Side-chain changes in a nanobody designed against a lipoyl-binding domain-containing protein

The target was a bacterial lipoyl-binding domain-containing protein, possibly a single domain of it.

Target sequence: MSAATISVRAPDGAFDDTDEGTEGLVDEWLVGEGDEVAADQEIASVMVVKTSFEIVAPVAGTVDRILVAKGATFGPEDDLVHIAPAA

Starting nanobody, numbered sequentially along the chain: DVQLQESGGGLVQAGGSLRLSCAASGSNVDDLIMGWWRQAPGKEREFVARILSSVNTLLADSVKGRFTISIDSAENTLALQMNRLKPEDTAVYYCFAFLDVPYWGQGTQVTVSS

Modelled complex:
Amino acid sequence: MSAATISVRAPDGAFDDTDEGTEGLVDEWLVGEGDEVAADQEIASVMVVKTSFEIVAPVAGTVDRILVAKGATFGPEDDLVHIAPAA
Amino acid sequence: DVQLQESGGGLVQAGGSLRLSCAASGSNVDDLIMGWWRQAPGKEREFVARILSSVNTLLADSVKGRFTISIDSAENTLALQMNRLKPEDTAVYYCFAFLDVPYWGQGTQVTVSS
Repeated sequence: MSAATISVRAPDGAFDDTDEGTEGLVDEWLVGEGDEVAADQEIASVMVVKTSFEIVAPVAGTVDRILVAKGATFGPEDDLVHIAPAA
Repeated sequence: DVQLQESGGGLVQAGGSLRLSCAASGSNVDDLIMGWWRQAPGKEREFVARILSSVNTLLADSVKGRFTISIDSAENTLALQMNRLKPEDTAVYYCFAFLDVPYWGQGTQVTVSS
């Protein structure tokens, strides 16, 4: 495990009005592990019940690890990516 | 519940083509994200392609330009047209359907010989 990383999850509200057990699906990663990212940079798109959501980096930093690959599904509590913040 | 049955797998020479089909029941394919994953021996299952409605498609980089995903609403089926096949495309191909939870078929073997 790398030093201090930030967990990025689906946006607040993405699973509102969905049944228990509903999962999302990662559509695209716009960045890869090791890439530098800026705060608020769009880094992925996901879908929940046919609604698309943009995933943005909450801080500037480096993509540490992608935990849910393109095309894979995830639950509302799953980390999608870990970002190592810029020092 | 959604039930999925793949067909069309087989042995093909490198450079050849193959068309996989997936029959769905229990739901309308137009209401689902439909797709294909594959698993080669000794590897984890990997994403190949998905389609939402007849126009919103996404393919893995390794198959872009070679594979085409489509749905046939009248037959309630999903298809994967695979052209210019390579030995590295050898895998069990799984149909999946997704709206709120994923459903998987049993898989169909594709073997590409050099």

All structures and binding effects described here were predicted by computation, and none was measured.

1. Phe98Tyr, in the binder's CDR3, increased predicted affinity. Phenylalanine had rested against target Glu23, Gly24, Leu25 and Thr73. Tyrosine kept these contacts and hydrogen-bonded to the backbone of target Glu23 and Val49, suggesting that its hydroxyl suited the polar groups bordering this patch. The candidate became the template for further changes.

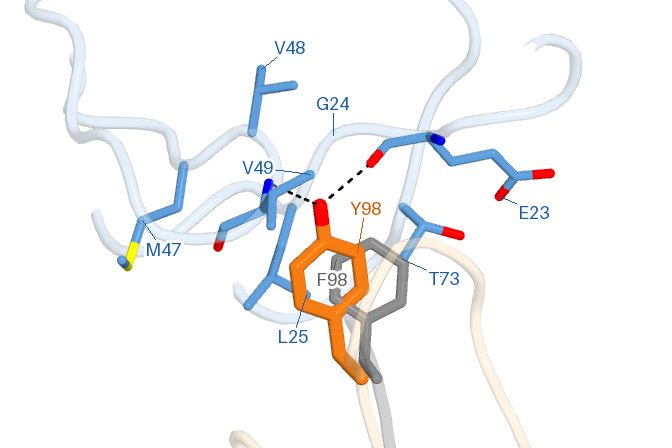
Phe98Tyr beside target Glu23, Leu25 and Val49, with the old side chain gray, the new one orange and target residues blue. These views use one predicted model apiece and draw its polar contacts as dashes; the text counts only contacts that most of the models share.

2. Tyr98Ile was predicted to be harmless, with no gain. Isoleucine lost the hydrogen bonds and lay against only target Glu23 and Thr73. Contacts gained elsewhere, including a backbone hydrogen bond between binder Asp30 and target Lys50, may have compensated. The template kept tyrosine.

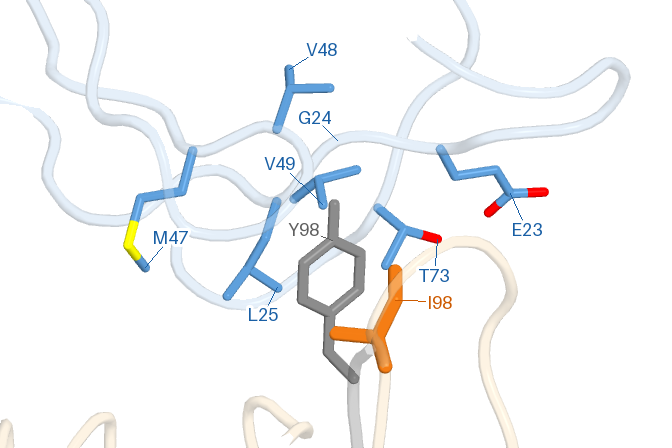
Tyr98Ile with target Glu23, Gly24, Leu25 and Thr73.

3. Phe96Trp + Pro102Gln left predicted affinity about the same. In CDR3, tryptophan covered target Leu25 as phenylalanine had, while glutamine traded proline's contact with target Glu23 for a hydrogen bond to Thr73. The larger ring and added polar group brought no net benefit, and neither was retained.

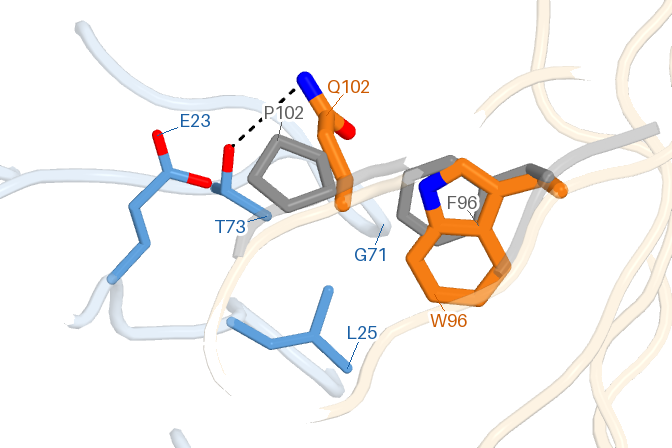
Phe96Trp + Pro102Gln near target Glu23, Leu25 and Thr73.

4. Leu52Arg + Val101Arg was favored by the calculation. Both original residues had only grazed the target. Arg52, in CDR2, formed a salt bridge with target Asp27, and Arg101, in CDR3, met target Gly21 and hydrogen-bonded to the backbone of Glu20. Long, positive side chains plausibly suited this acidic surface, although their contributions could not be separated. Both entered the template.

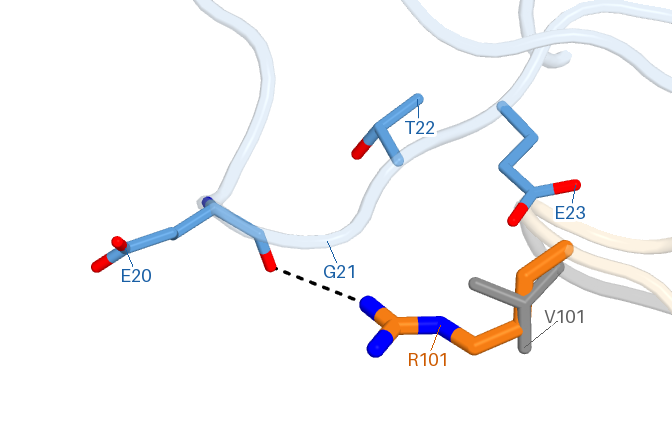
Val101Arg beside target Glu20, Gly21, Thr22 and Glu23.

5. Leu99Tyr + Asp100Asn was neutral in the calculation. Binder Leu99 had scarcely reached target Val49, whereas tyrosine lay against both Val49 and Lys50. Asparagine preserved the main-chain hydrogen bond to target Glu23, which needs no particular side chain. Binder Arg101 lost contact with target Gly21, and the pair was not adopted.

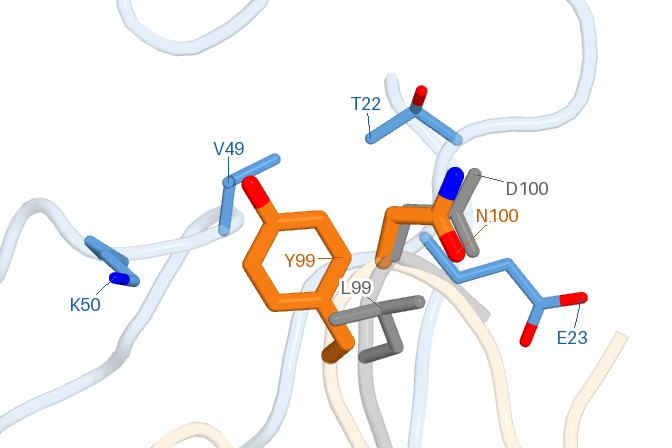
Leu99Tyr + Asp100Asn with target Thr22, Glu23, Val49 and Lys50.

6. Predicted affinity decreased with the reversion Tyr98Phe. The ring stayed in place, but its contact with target Val49 and the hydrogen bonds to the Glu23 and Val49 backbone disappeared. In agreement with the first candidate, the hydroxyl appeared to make tyrosine the better of these two rings. The template was unchanged.

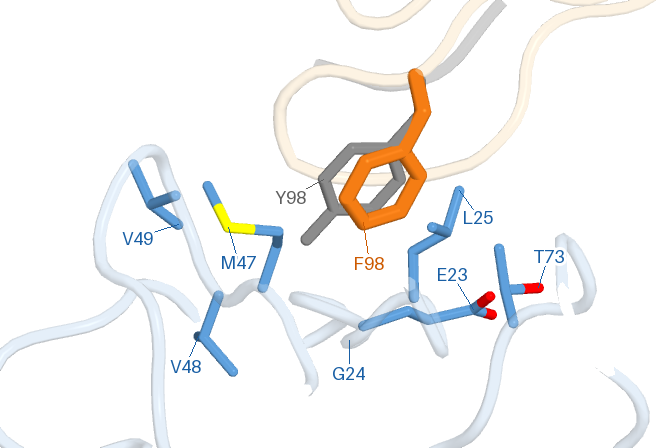
Tyr98Phe with target Glu23, Leu25, Val49 and Thr73.

7. Leu58Phe + Tyr98Met was strongly disfavored by the calculation and was discarded. The changes enlarged the CDR2 residue touching target Lys70 and replaced the hydrogen-bonding CDR3 ring with a flexible chain. The complex could not be modelled reliably, so new contacts were unknown and neither change could be singled out.

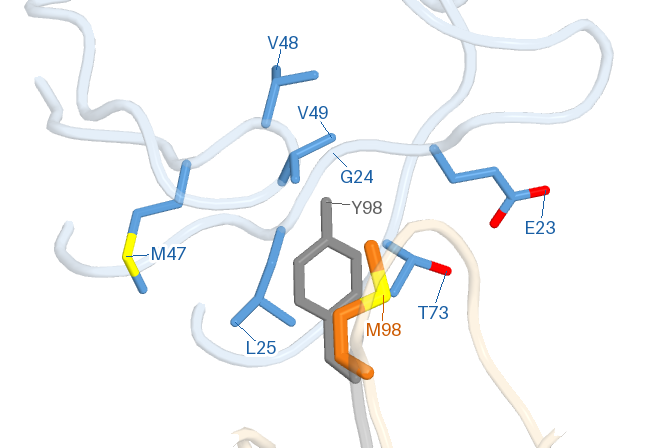
Tyr98Met near target Glu23, Leu25 and Val49.

8. Tyr98Asp + Leu99Gly was predicted to be very harmful. The calculation found no dependable binding arrangement. A short, negative side chain may have been ill suited to the site between target Glu23 and Leu25, and glycine may have loosened CDR3, but both explanations remained conjecture. The template stood.

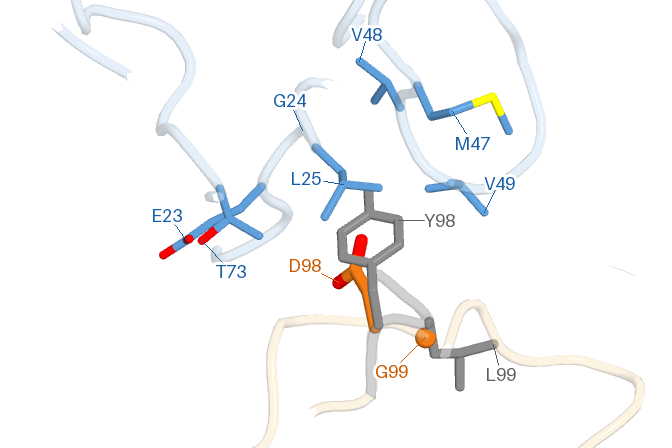
Tyr98Asp + Leu99Gly laid onto the template's pose, with target Glu23, Leu25 and Val49.

9. Leu58Tyr decreased predicted affinity. Tyrosine kept leucine's contact with target Lys70 and added a hydrogen bond to it, but binder Phe47, in the framework, lost its own contact with that lysine. The bulky ring may have disturbed the local fit more than the bond could repay. It was not kept.

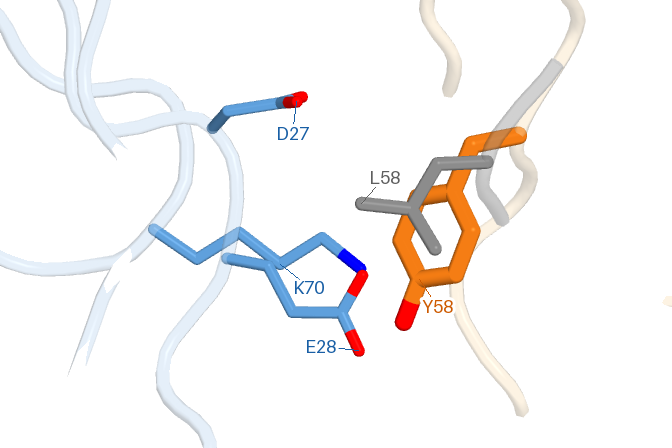
Leu58Tyr with target Asp27, Glu28 and Lys70.

10. Leu58Ser was predicted to be helpful. Where leucine had simply leaned on target Lys70, serine hydrogen-bonded to both Glu28 and Lys70. Set beside the tyrosine result, this suggested that the charged patch preferred a hydroxyl on a small side chain. Ser58 joined the template.

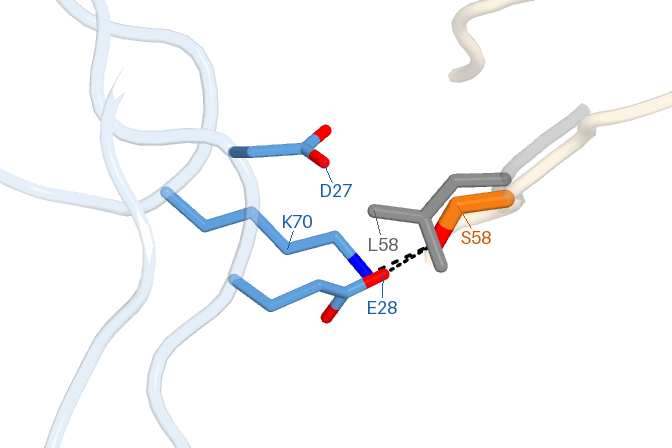
Leu58Ser with target Asp27, Glu28 and Lys70.

11. Tyr98Val caused a large decrease in predicted affinity and was dropped. Valine lost tyrosine's hydrogen bonds and only brushed target Glu23, Leu25 and Thr73. Binder Arg52 also lost its salt bridge with target Asp27, while several binder residues met target Met47. Valine was perhaps too short, although the contacts did not fully explain why the similar isoleucine had been tolerated in an earlier template.

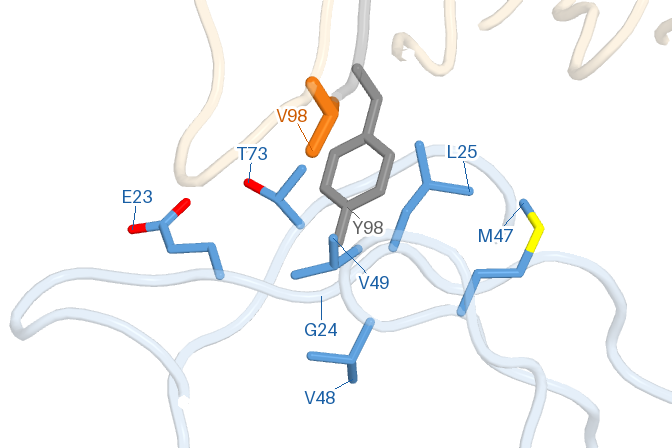
Tyr98Val with target Glu23, Leu25, Met47 and Thr73.

12. The calculation favored Arg50Lys + Leu99Tyr. Binder Arg50, in CDR2, had formed salt bridges with target Asp27 and Glu28. Lysine kept the Asp27 bridge, hydrogen-bonded to that residue's backbone and touched target Lys70. Binder Tyr99 again lay against target Val49 and Lys50, where leucine had made little contact. Neither change had been tested alone, so the gain belonged to the pair, which was carried into the template.

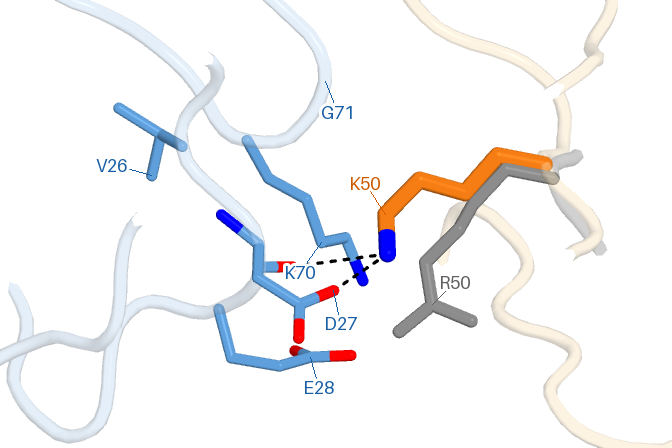
Arg50Lys with target Asp27, Glu28 and Lys70.

13. Tyr98Ser was predicted to be highly harmful, and no trustworthy model of the complex emerged. Serine retained a hydroxyl but presumably could neither span tyrosine's distance to the backbone of target Glu23 and Val49 nor cover Leu25 and Thr73. The template kept Tyr98.

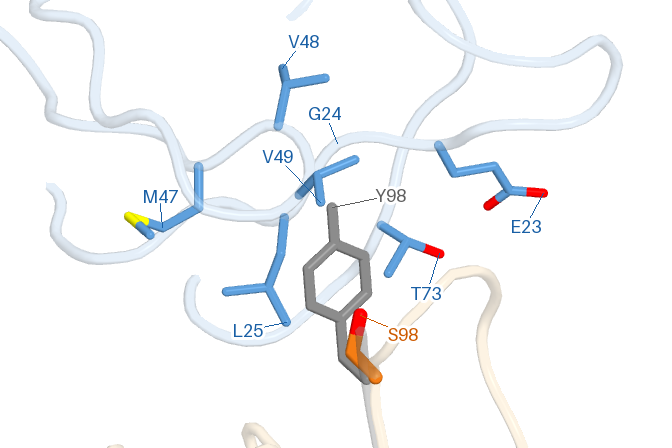
Tyr98Ser laid onto the template's pose, with target Glu23, Leu25, Val49 and Thr73.

14. Lys50Asn in the binder made little difference to predicted affinity. Asparagine gave up the salt bridge and hydrogen bond to target Asp27 and only skimmed Gly71, while binder Ser58 lost its bond to target Glu28. The contacts did not explain this tolerance, but those interactions appeared dispensable here. Lysine stayed in the template.

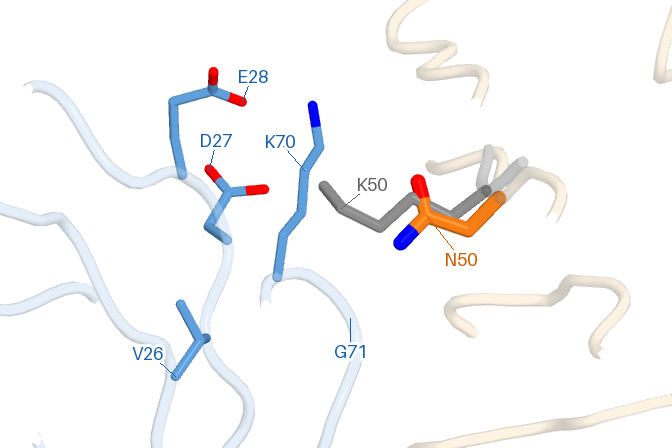
Lys50Asn with target Asp27, Glu28, Lys70 and Gly71.

15. With Tyr98Phe + Asp100Tyr, predicted affinity decreased sharply. Phenylalanine again lacked the hydrogen bonds to target Glu23 and Val49. Binder Tyr100 kept the main-chain bond to Glu23 and added contact with target Thr22. The loss exceeded that of Tyr98Phe alone, hinting at a cost from Tyr100, although the templates differed. Neither change was kept.

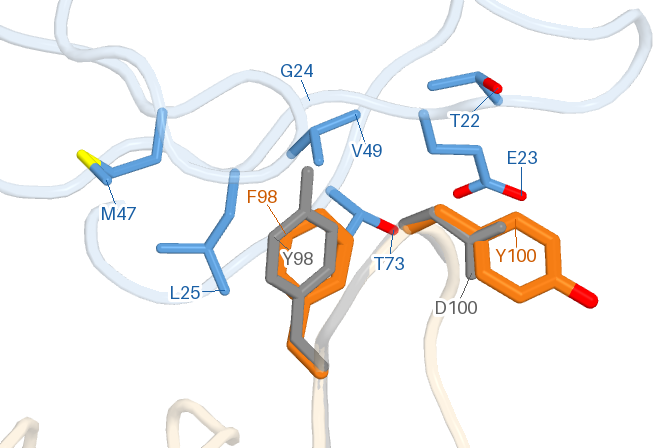
Tyr98Phe + Asp100Tyr with target Thr22, Glu23, Leu25 and Val49.

16. Arg101Trp was disfavored by the calculation. Tryptophan kept arginine's contact with target Gly21 and reached Glu23, while binder Pro102 lost its contact with that glutamate. Removing a positive charge near target Glu20 and Glu23 may have outweighed the added surface. Arginine was retained.

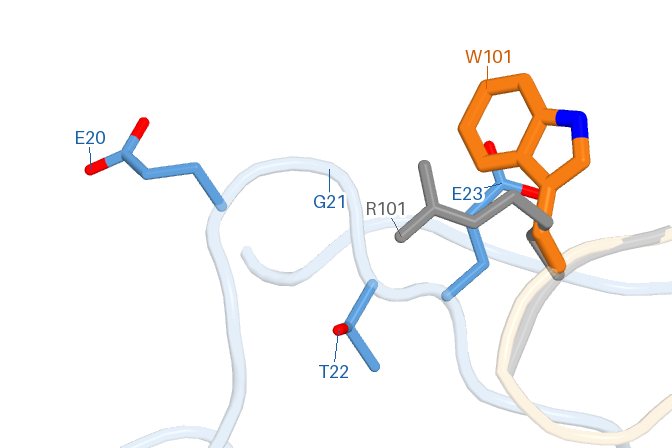
Arg101Trp with target Glu20, Gly21 and Glu23.

The best design overall was candidate 12, which carried Arg50Lys + Leu52Arg + Leu58Ser + Phe98Tyr + Leu99Tyr + Val101Arg. Its interface was modelled with confidence, and its predicted affinity was far above that of the starting nanobody.

Final sequence: DVQLQESGGGLVQAGGSLRLSCAASGSNVDDLIMGWWRQAPGKEREFVAKIRSSVNTSLADSVKGRFTISIDSAENTLALQMNRLKPEDTAVYYCFAYYDRPYWGQGTQVTVSS

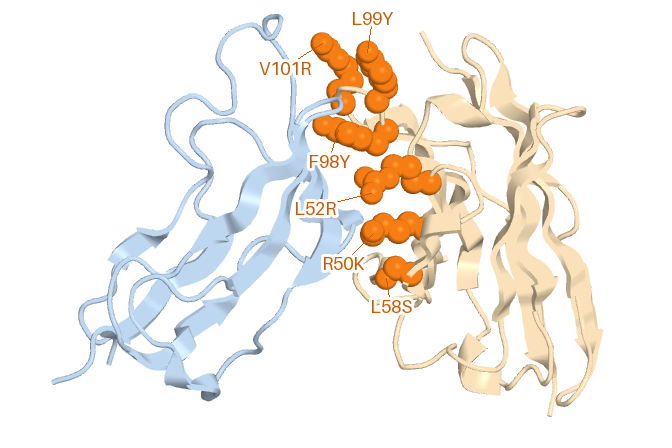
The final complex, with the target pale blue, the binder pale orange and side chains differing from the start as orange spheres.

The predictions pointed to binder position 98 as the centre of the interface and favored tyrosine there, with its ring over target Glu23, Gly24, Leu25 and Thr73 and hydrogen bonds to the backbone of Glu23 and Val49. Phenylalanine was poorer and valine and serine much poorer, although isoleucine was tolerated in an early template. Binder position 58 favored a small polar residue facing target Glu28 and Lys70, and position 101 favored arginine over tryptophan beside the acidic loop.

Support was less direct for binder Arg52, Lys50 and Tyr99, which arrived in paired changes. The Arg52 salt bridge was absent from the final model, and asparagine could replace Lys50. Throughout the retained series, binder Trp37 and Phe47 were left unchanged, and they finished against target Lys70 to Ala72. Binder Ile33 and Phe96 covered target Leu25, and binder Asp31 and Asp100 provided backbone hydrogen bonds. The predictions argued for avoiding short side chains at position 98, aromatic bulk at 58 and 101, and the assumption that an extra contact means a better design.